Side-chain swaps in a nanobody against an OsmC family protein

The surface this nanobody covers on its target, an OsmC family protein from Bacillales, consists of one face of a helix, the neighboring strands and a short loop. The binder reaches it mainly through CDR2 and CDR3. All structures and outcomes here are computed, and none is measured in an assay.

The target sequence is: MKFTINDKNITGELGYGKLPVSPNDKAGYRPMELFVSSLAGCSGTVLWNILQKKRLGVKKIEAEVSVSRNPEEANRINTLTILAEVHADQALSKVQAAKVAELTVKNCGMIQSVIGSIDISYEVTFTGDSD

The starting binder is: QVQLVESGGGLVQAGDSLRVSCAGSGFTFDISSMGWFRQAPGKEREFVASIAPFGLSRYADSVRGRFTISRDNAESMMYLQMNSLKPEDTAVYYCAASKRAGFLFRRAELYDYWGQGTQVTVSS

Here is the predicted structure of the unmutated complex.
Amino acid sequence: MKFTINDKNITGELGYGKLPVSPNDKAGYRPMELFVSSLAGCSGTVLWNILQKKRLGVKKIEAEVSVSRNPEEANRINTLTILAEVHADQALSKVQAAKVAELTVKNCGMIQSVIGSIDISYEVTFTGDSD
Amino acid sequence: QVQLVESGGGLVQAGDSLRVSCAGSGFTFDISSMGWFRQAPGKEREFVASIAPFGLSRYADSVRGRFTISRDNAESMMYLQMNSLKPEDTAVYYCAASKRAGFLFRRAELYDYWGQGTQVTVSS
């Protein structure tokens, strides 16, 4: 994986294509956005696979990620919260949803890589089928 | 009225084992993240261990391999098994619980409910 850095931005040569990176959001994706995207993508894939095994009729999952940062430590991420809203034909109980969330965290390699230094919250909720 | 009550503290010698317990009531224990913190005289309260509702756990580096956190959701109990105790483990040990449907929190400010603490003293 090769990255070229110049006075405007960074260009990464990734497998899917070139990725522009920059602290300036008019010149590329911000490093924090890419960090969050990695966690959302990894955990979303794990969550999807777990829920498919339960045959709930899952149509989509909408995940929102928020962070808090510590200005005294180079604005590192202190807390990262992922709220996953599942749209499905059937809902899990609160206890079952909490178990799925915990299993997702346990099996997400990107979360596990940072869980020693970032406080991670992962919540799974269900939106009722209105049809 | 959330209550967390620690018990099982005491005076032991270095190398001994001790188990402290936390009884929880007044909240949904079986889906709450919980943790143990400790505070030695003249020091700030520090993270010891945390446990998610279904057993996923994390430890401070200073206790890893010596302490084991566990929970019994049916009895609304959390435990800390402390093996190979050292004088530097001497502290008041606090049980904590979070309102958040979150996980392995290390920072004290993410815990909403606290017990009164139980004293653990390790003599050389």

Residues are numbered sequentially along each chain, without an antibody numbering scheme. Each variant is built on the running best and compared with it, beginning with the starting binder.

The first variant combines D30Y in CDR1 with F105D in CDR3. Binder Asp30 has no steady target contact, while Phe105 rests against the target's Ser121. Under these swaps, the interface is predicted to become much weaker, and the model cannot place the binder reliably. Trading a ring for an acid near the target's Asp119 may be costly, but neither swap is tested alone.

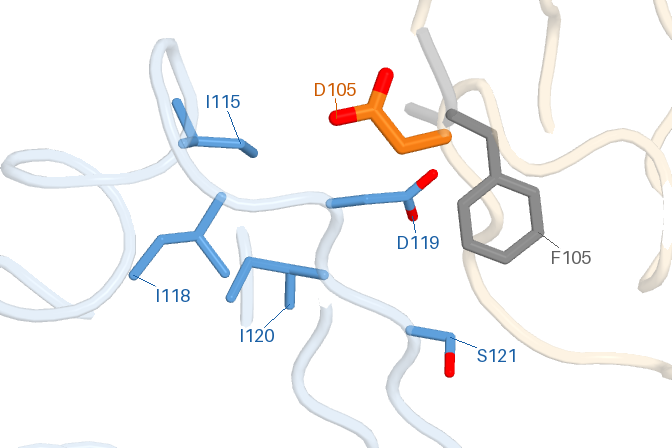
F105D near target Asp119, Ile120 and Ser121, with the old side chain gray, the new one orange and target residues blue. The close-ups each come from a single predicted structure, whose polar contacts are dashed; the description keeps to bonds found in a majority of the models.

G55W changes a CDR2 glycine whose backbone hydrogen-bonds to Glu102 on the target helix. The change seems to help predicted binding, and this variant becomes the running best. Trp55 keeps the bond and lies against the target's Lys99, Glu102, Leu103 and Lys106. Its broad ring probably covers the leucine and the hydrocarbon stems of the charged residues, a surface glycine leaves open.

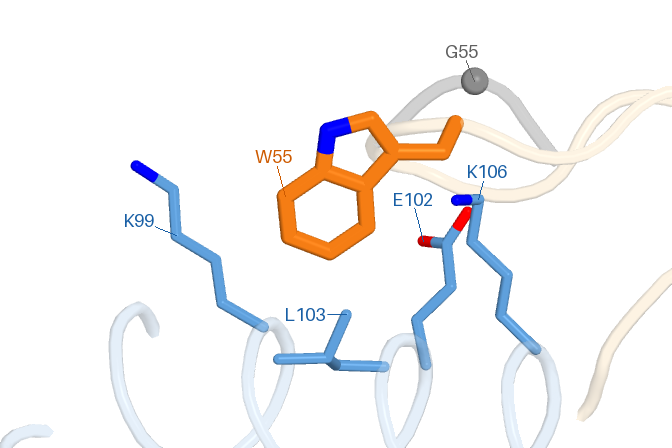
G55W with target Lys99, Glu102, Leu103 and Lys106.

W55I replaces that tryptophan, spread along the helix, with a branched aliphatic residue. For this variant, the interface is predicted to bind worse. Ile55 retains the backbone bond and meets the target's Glu102, Leu103 and Lys106, but misses Lys99. Hydrophobicity without reach appears insufficient, and Trp55 stays.

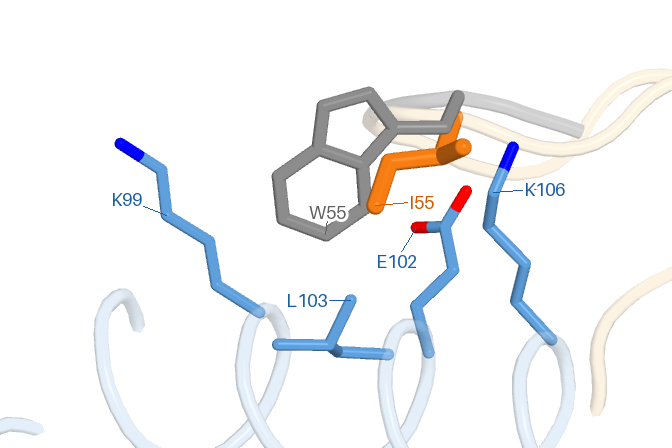
W55I beside target Lys99, Glu102, Leu103 and Lys106.

R58V alters a CDR2 arginine that only grazes Ile115 in the target loop. With this swap, the binder is expected to bind about as before. Valine brushes the same residue, suggesting that the long, charged side chain adds little at this stage. The running best keeps Arg58.

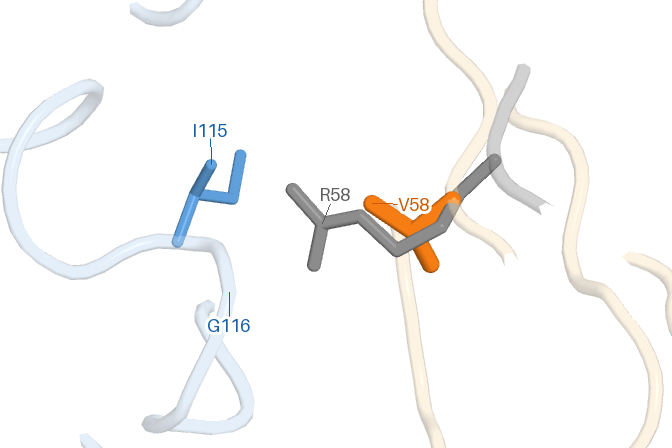
R58V near target Ile115 and Gly116.

G102D puts an acid in CDR3, where glycine lightly touches the target's Ile120 and Ser121. The modeled complex suggests that it loosens binding. Asp102 only skims target Ser121 and Tyr122, although binder Arg58 gains a salt bridge to Asp119. The acid may sit poorly near the target's own Glu102, and the swap is dropped.

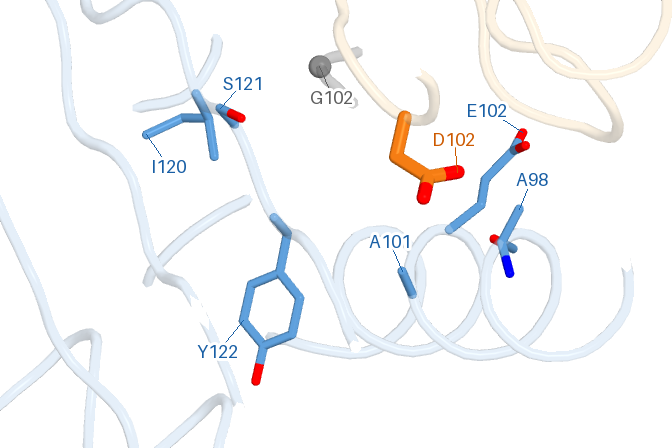
G102D among target Glu102, Ile120, Ser121 and Tyr122.

R106P changes a CDR3 arginine that lies against target Gly116, hydrogen-bonds to that residue's backbone, and uses its own backbone to bond with Asp119. Under R106P, the predicted interface becomes weaker. Proline makes only faint contact with Asp119, and binder Arg107 loses its contact with Asn78. Lacking both a backbone NH and a polar side chain, proline probably cannot replace those bonds, so Arg106 remains.

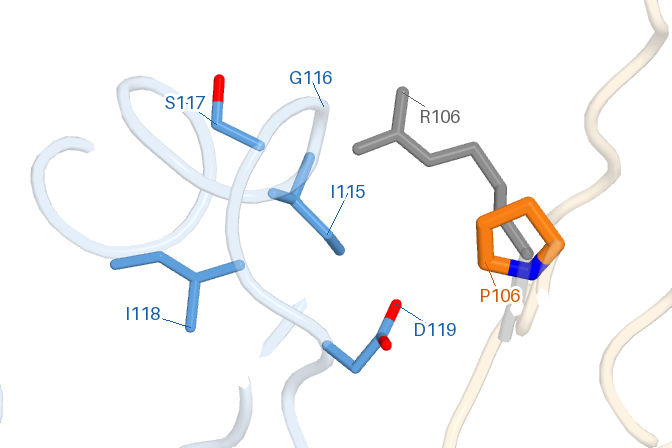
R106P by the target stretch from Ile115 to Asp119.

G102A and F103N come together in CDR3. Gly102 is only loosely engaged, whereas Phe103 contacts the target's Ala101, Glu102, Val105 and Tyr122 and bonds backbone to backbone with Ile120. The pair seems to help in the prediction and joins Trp55 in the running best. Binder Ala102 now nestles against target Ala101, Glu102 and Tyr122, forming a backbone-to-backbone hydrogen bond with Tyr122, while Asn103 rests on Ser121. The loop appears to reseat, with alanine taking over part of the ring's site, though neither swap can be credited separately.

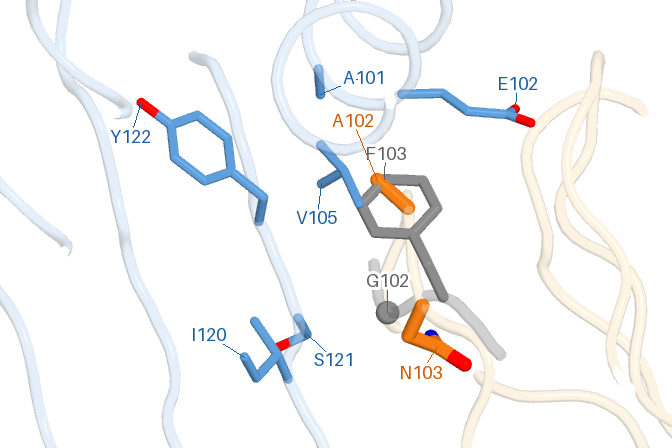
G102A and F103N with target Ala101, Glu102, Val105, Ser121 and Tyr122.

W55Y puts a smaller aromatic in place of the tryptophan covering the target's Lys99, Glu102, Leu103 and Lys106. For this variant, predicted binding is far worse, so Trp55 is retained. Tyr55 keeps only the backbone bond to Glu102. In CDR3, Ala102 loses its bond and contact with target Tyr122, and Arg100 its hydrogen bond to Thr81. Tryptophan's larger surface may steady the whole binder in a way that neither tyrosine nor isoleucine matches.

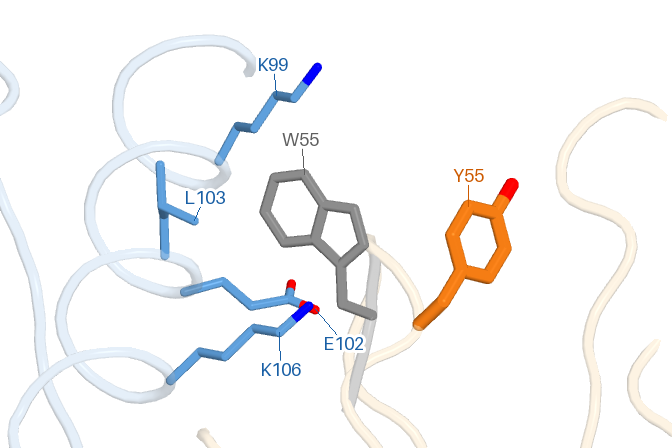
W55Y alongside target Lys99, Glu102, Leu103 and Lys106.

L104R and R107W both alter CDR3. Leu104 brushes the target's Ile115, Asp119 and Ile120, while Arg107 contacts Asn78, hydrogen-bonds to Thr79 and forms a salt bridge with Asp119. Carrying both, the binder is expected to bind much less readily, and the pair is discarded. Arg104 stays peripheral. Trp107 lies against its predecessor's partners and makes hydrogen bonds involving backbone, but cannot form the salt bridge. Ala102 also loses its bond to target Tyr122, and Trp55 and Leu56 slip from Lys106 and Val105. The missing charge may matter, but either swap could be responsible.

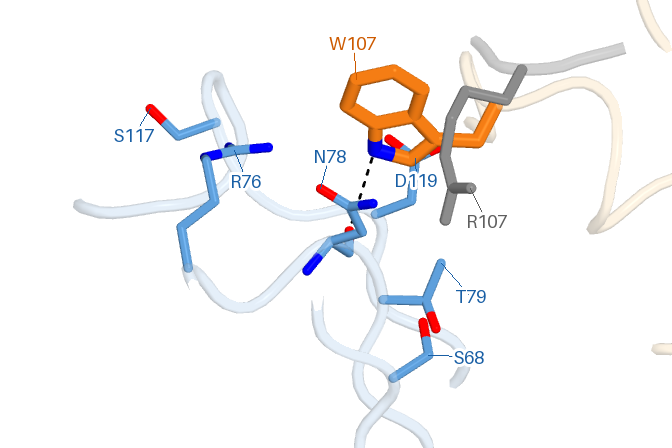
R107W near target Asn78, Thr79 and Asp119.

I31F and A101P pair a CDR1 swap with one in CDR3. Ile31 sits against the target's Val95 and Ala98, and binder Ala101 skims Ser121, Tyr122 and Glu123. The model suggests that the pair loosens binding greatly, and it finds no dependable placement. The ring might crowd the helix or proline might distort the loop, and the running best takes neither.

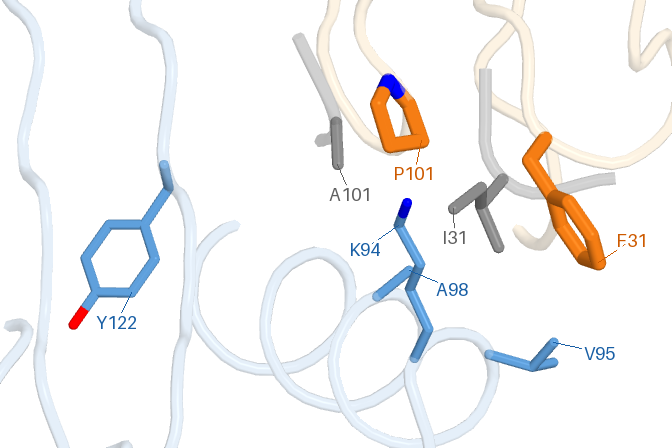
I31F and A101P with target Lys94, Val95, Ala98 and Tyr122.

L104I moves the branch point of a leucine that lightly contacts the target's Ile115, Asp119 and Ile120. Under this swap, the interface is predicted to weaken, and Leu104 stays. Ile104 grazes only Asp119. Binder Arg107 gains a backbone bond to Asp119 but loses its bond to Thr79, and Ala102 loses its bond to Tyr122. Branching next to the backbone may shift the loop, so a residue with little direct contact can still matter.

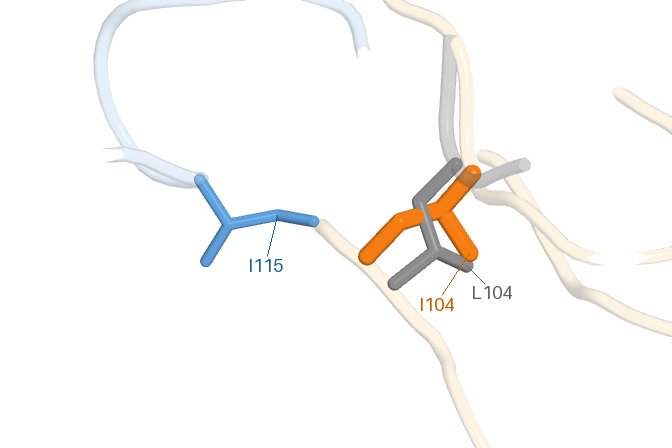
L104I near target Ile115.

F54Y adds a hydroxyl to a CDR2 ring that lies on the target's Ala98, Lys99 and Glu102, with a backbone bond to Glu102. The change seems to do essentially nothing to predicted binding. Tyr54 keeps that bond and the Lys99 contact but gives up the other packing. Either ring appears acceptable, and Phe54 is kept.

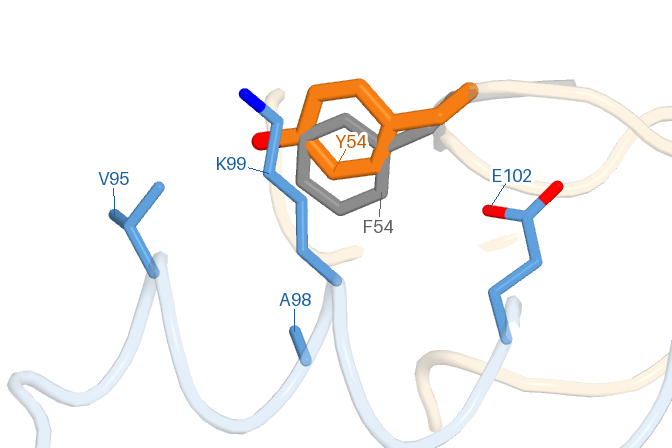
F54Y beside target Val95, Ala98, Lys99 and Glu102.

A52S in CDR2 accompanies R100I in CDR3. Ala52 touches the target's Glu102, while Arg100 hydrogen-bonds to Thr81 and leans on Ser121. For this variant, the interface is predicted to bind far worse, with no trustworthy arrangement of the complex, and both swaps are dropped. Isoleucine cannot make arginine's side-chain hydrogen bonds, and serine adds polarity at a close contact, but their effects cannot be separated.

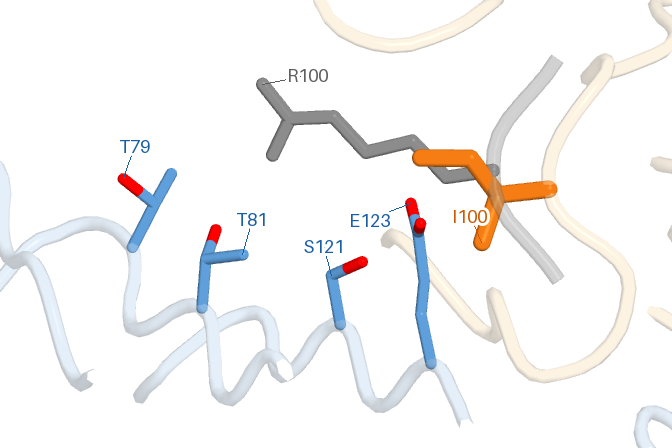
R100I with target Thr79, Thr81, Ser121 and Glu123.

A101G removes a methyl group from a CDR3 residue that skims the target's Ser121, Tyr122 and Glu123. The binder is now expected to bind more readily, and this variant becomes the running best. Gly101 still grazes Tyr122 and Glu123. Binder Phe54 gains contact with Val95, while Ala102 stops packing against Tyr122 but keeps their backbone bond. These small shifts do not clearly explain the gain, though glycine's flexibility may let the loop settle.

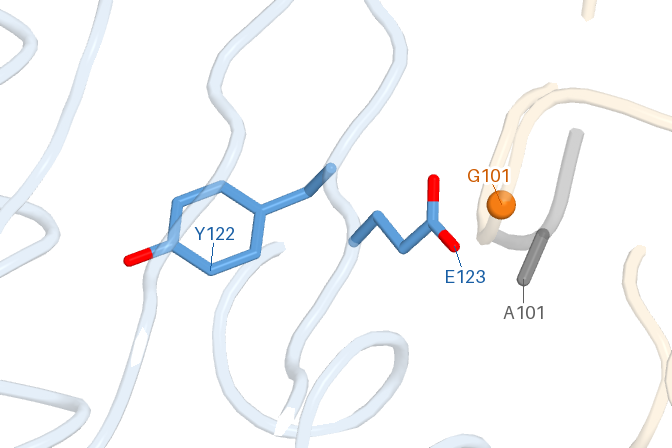
A101G next to target Tyr122 and Glu123.

F54I and A102K change CDR2 and CDR3 together. Phe54 covers the target's Val95, Ala98, Lys99 and Glu102, and Ala102 fits against target Ala101 and Glu102 while bonding to Tyr122. The prediction suggests that the pair loosens binding sharply, leaving the binder's position uncertain, and neither swap is kept. Isoleucine may cover too little helix, or lysine may be too long for alanine's niche.

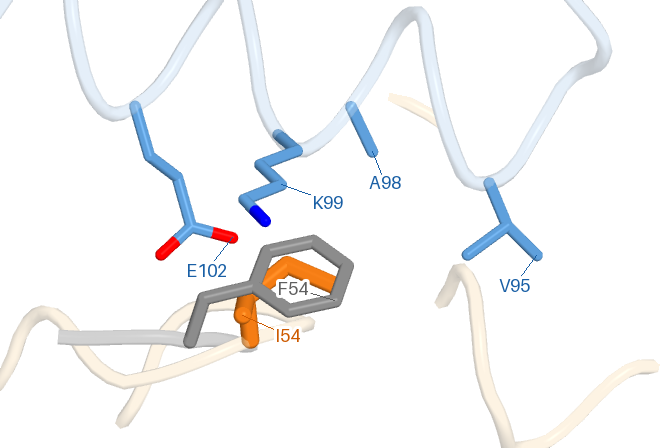
F54I by target Val95, Ala98, Lys99 and Glu102.

L104I returns, this time in the Gly101 background, where Leu104 brushes the target's Asp119 and Ile120. Under this swap, the predicted interface becomes much weaker. Ile104 now rests on Ile115, binder Leu110 reaches Thr79, and Arg107 gains contact and a backbone bond with Asp119. However, Arg107 loses its salt bridge and its Thr79 bond, and Ala102 again loses its bond to Tyr122. The added contacts apparently cannot offset these losses, so leucine stays.

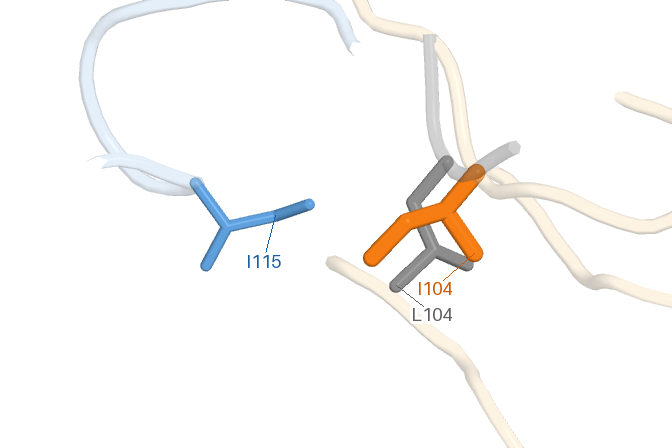
L104I in the Gly101 background, near target Ile115.

The best design overall carries G55W, A101G, G102A and F103N. It is predicted to bind far better than the starting binder, with a confidently modeled interface.

Its sequence is: QVQLVESGGGLVQAGDSLRVSCAGSGFTFDISSMGWFRQAPGKEREFVASIAPFWLSRYADSVRGRFTISRDNAESMMYLQMNSLKPEDTAVYYCAASKRGANLFRRAELYDYWGQGTQVTVSS

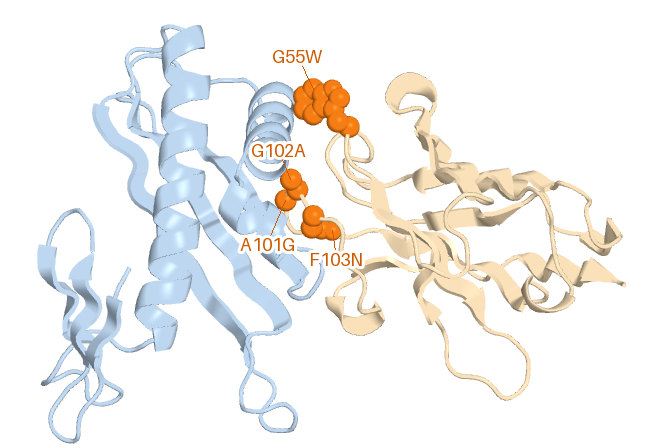
The whole final complex, with the target pale blue, the binder pale orange and side chains that differ from the start as orange spheres.

On this target's helix, the predictions favor broad nonpolar cover from Val95 to Lys106. That means tryptophan at binder position 55, in preference to glycine, isoleucine or tyrosine, and phenylalanine or tyrosine at 54. Binder Ile31, Ala52 and Leu56 complete the patch, and the CDR2 backbone hydrogen-bonds to target Glu102.

Along the strands, they favor a CDR3 with small residues at 101 and 102: glycine, then alanine accompanied by Asn103, with the alanine's backbone bonded to target Tyr122. The best design also keeps Phe105 against Asp119 through Ser121, Arg106 with its backbone bond to Asp119, and Arg107 linking Thr79 and Asp119. Binder position 58 appears more tolerant.

The predictions argue against aspartate at binder position 102, proline at 106 and isoleucine in place of Leu104. Swaps that fare poorly only in pairs deserve caution rather than individual blame, as does any new contact that comes at the expense of the bonds holding CDR3 to the strands.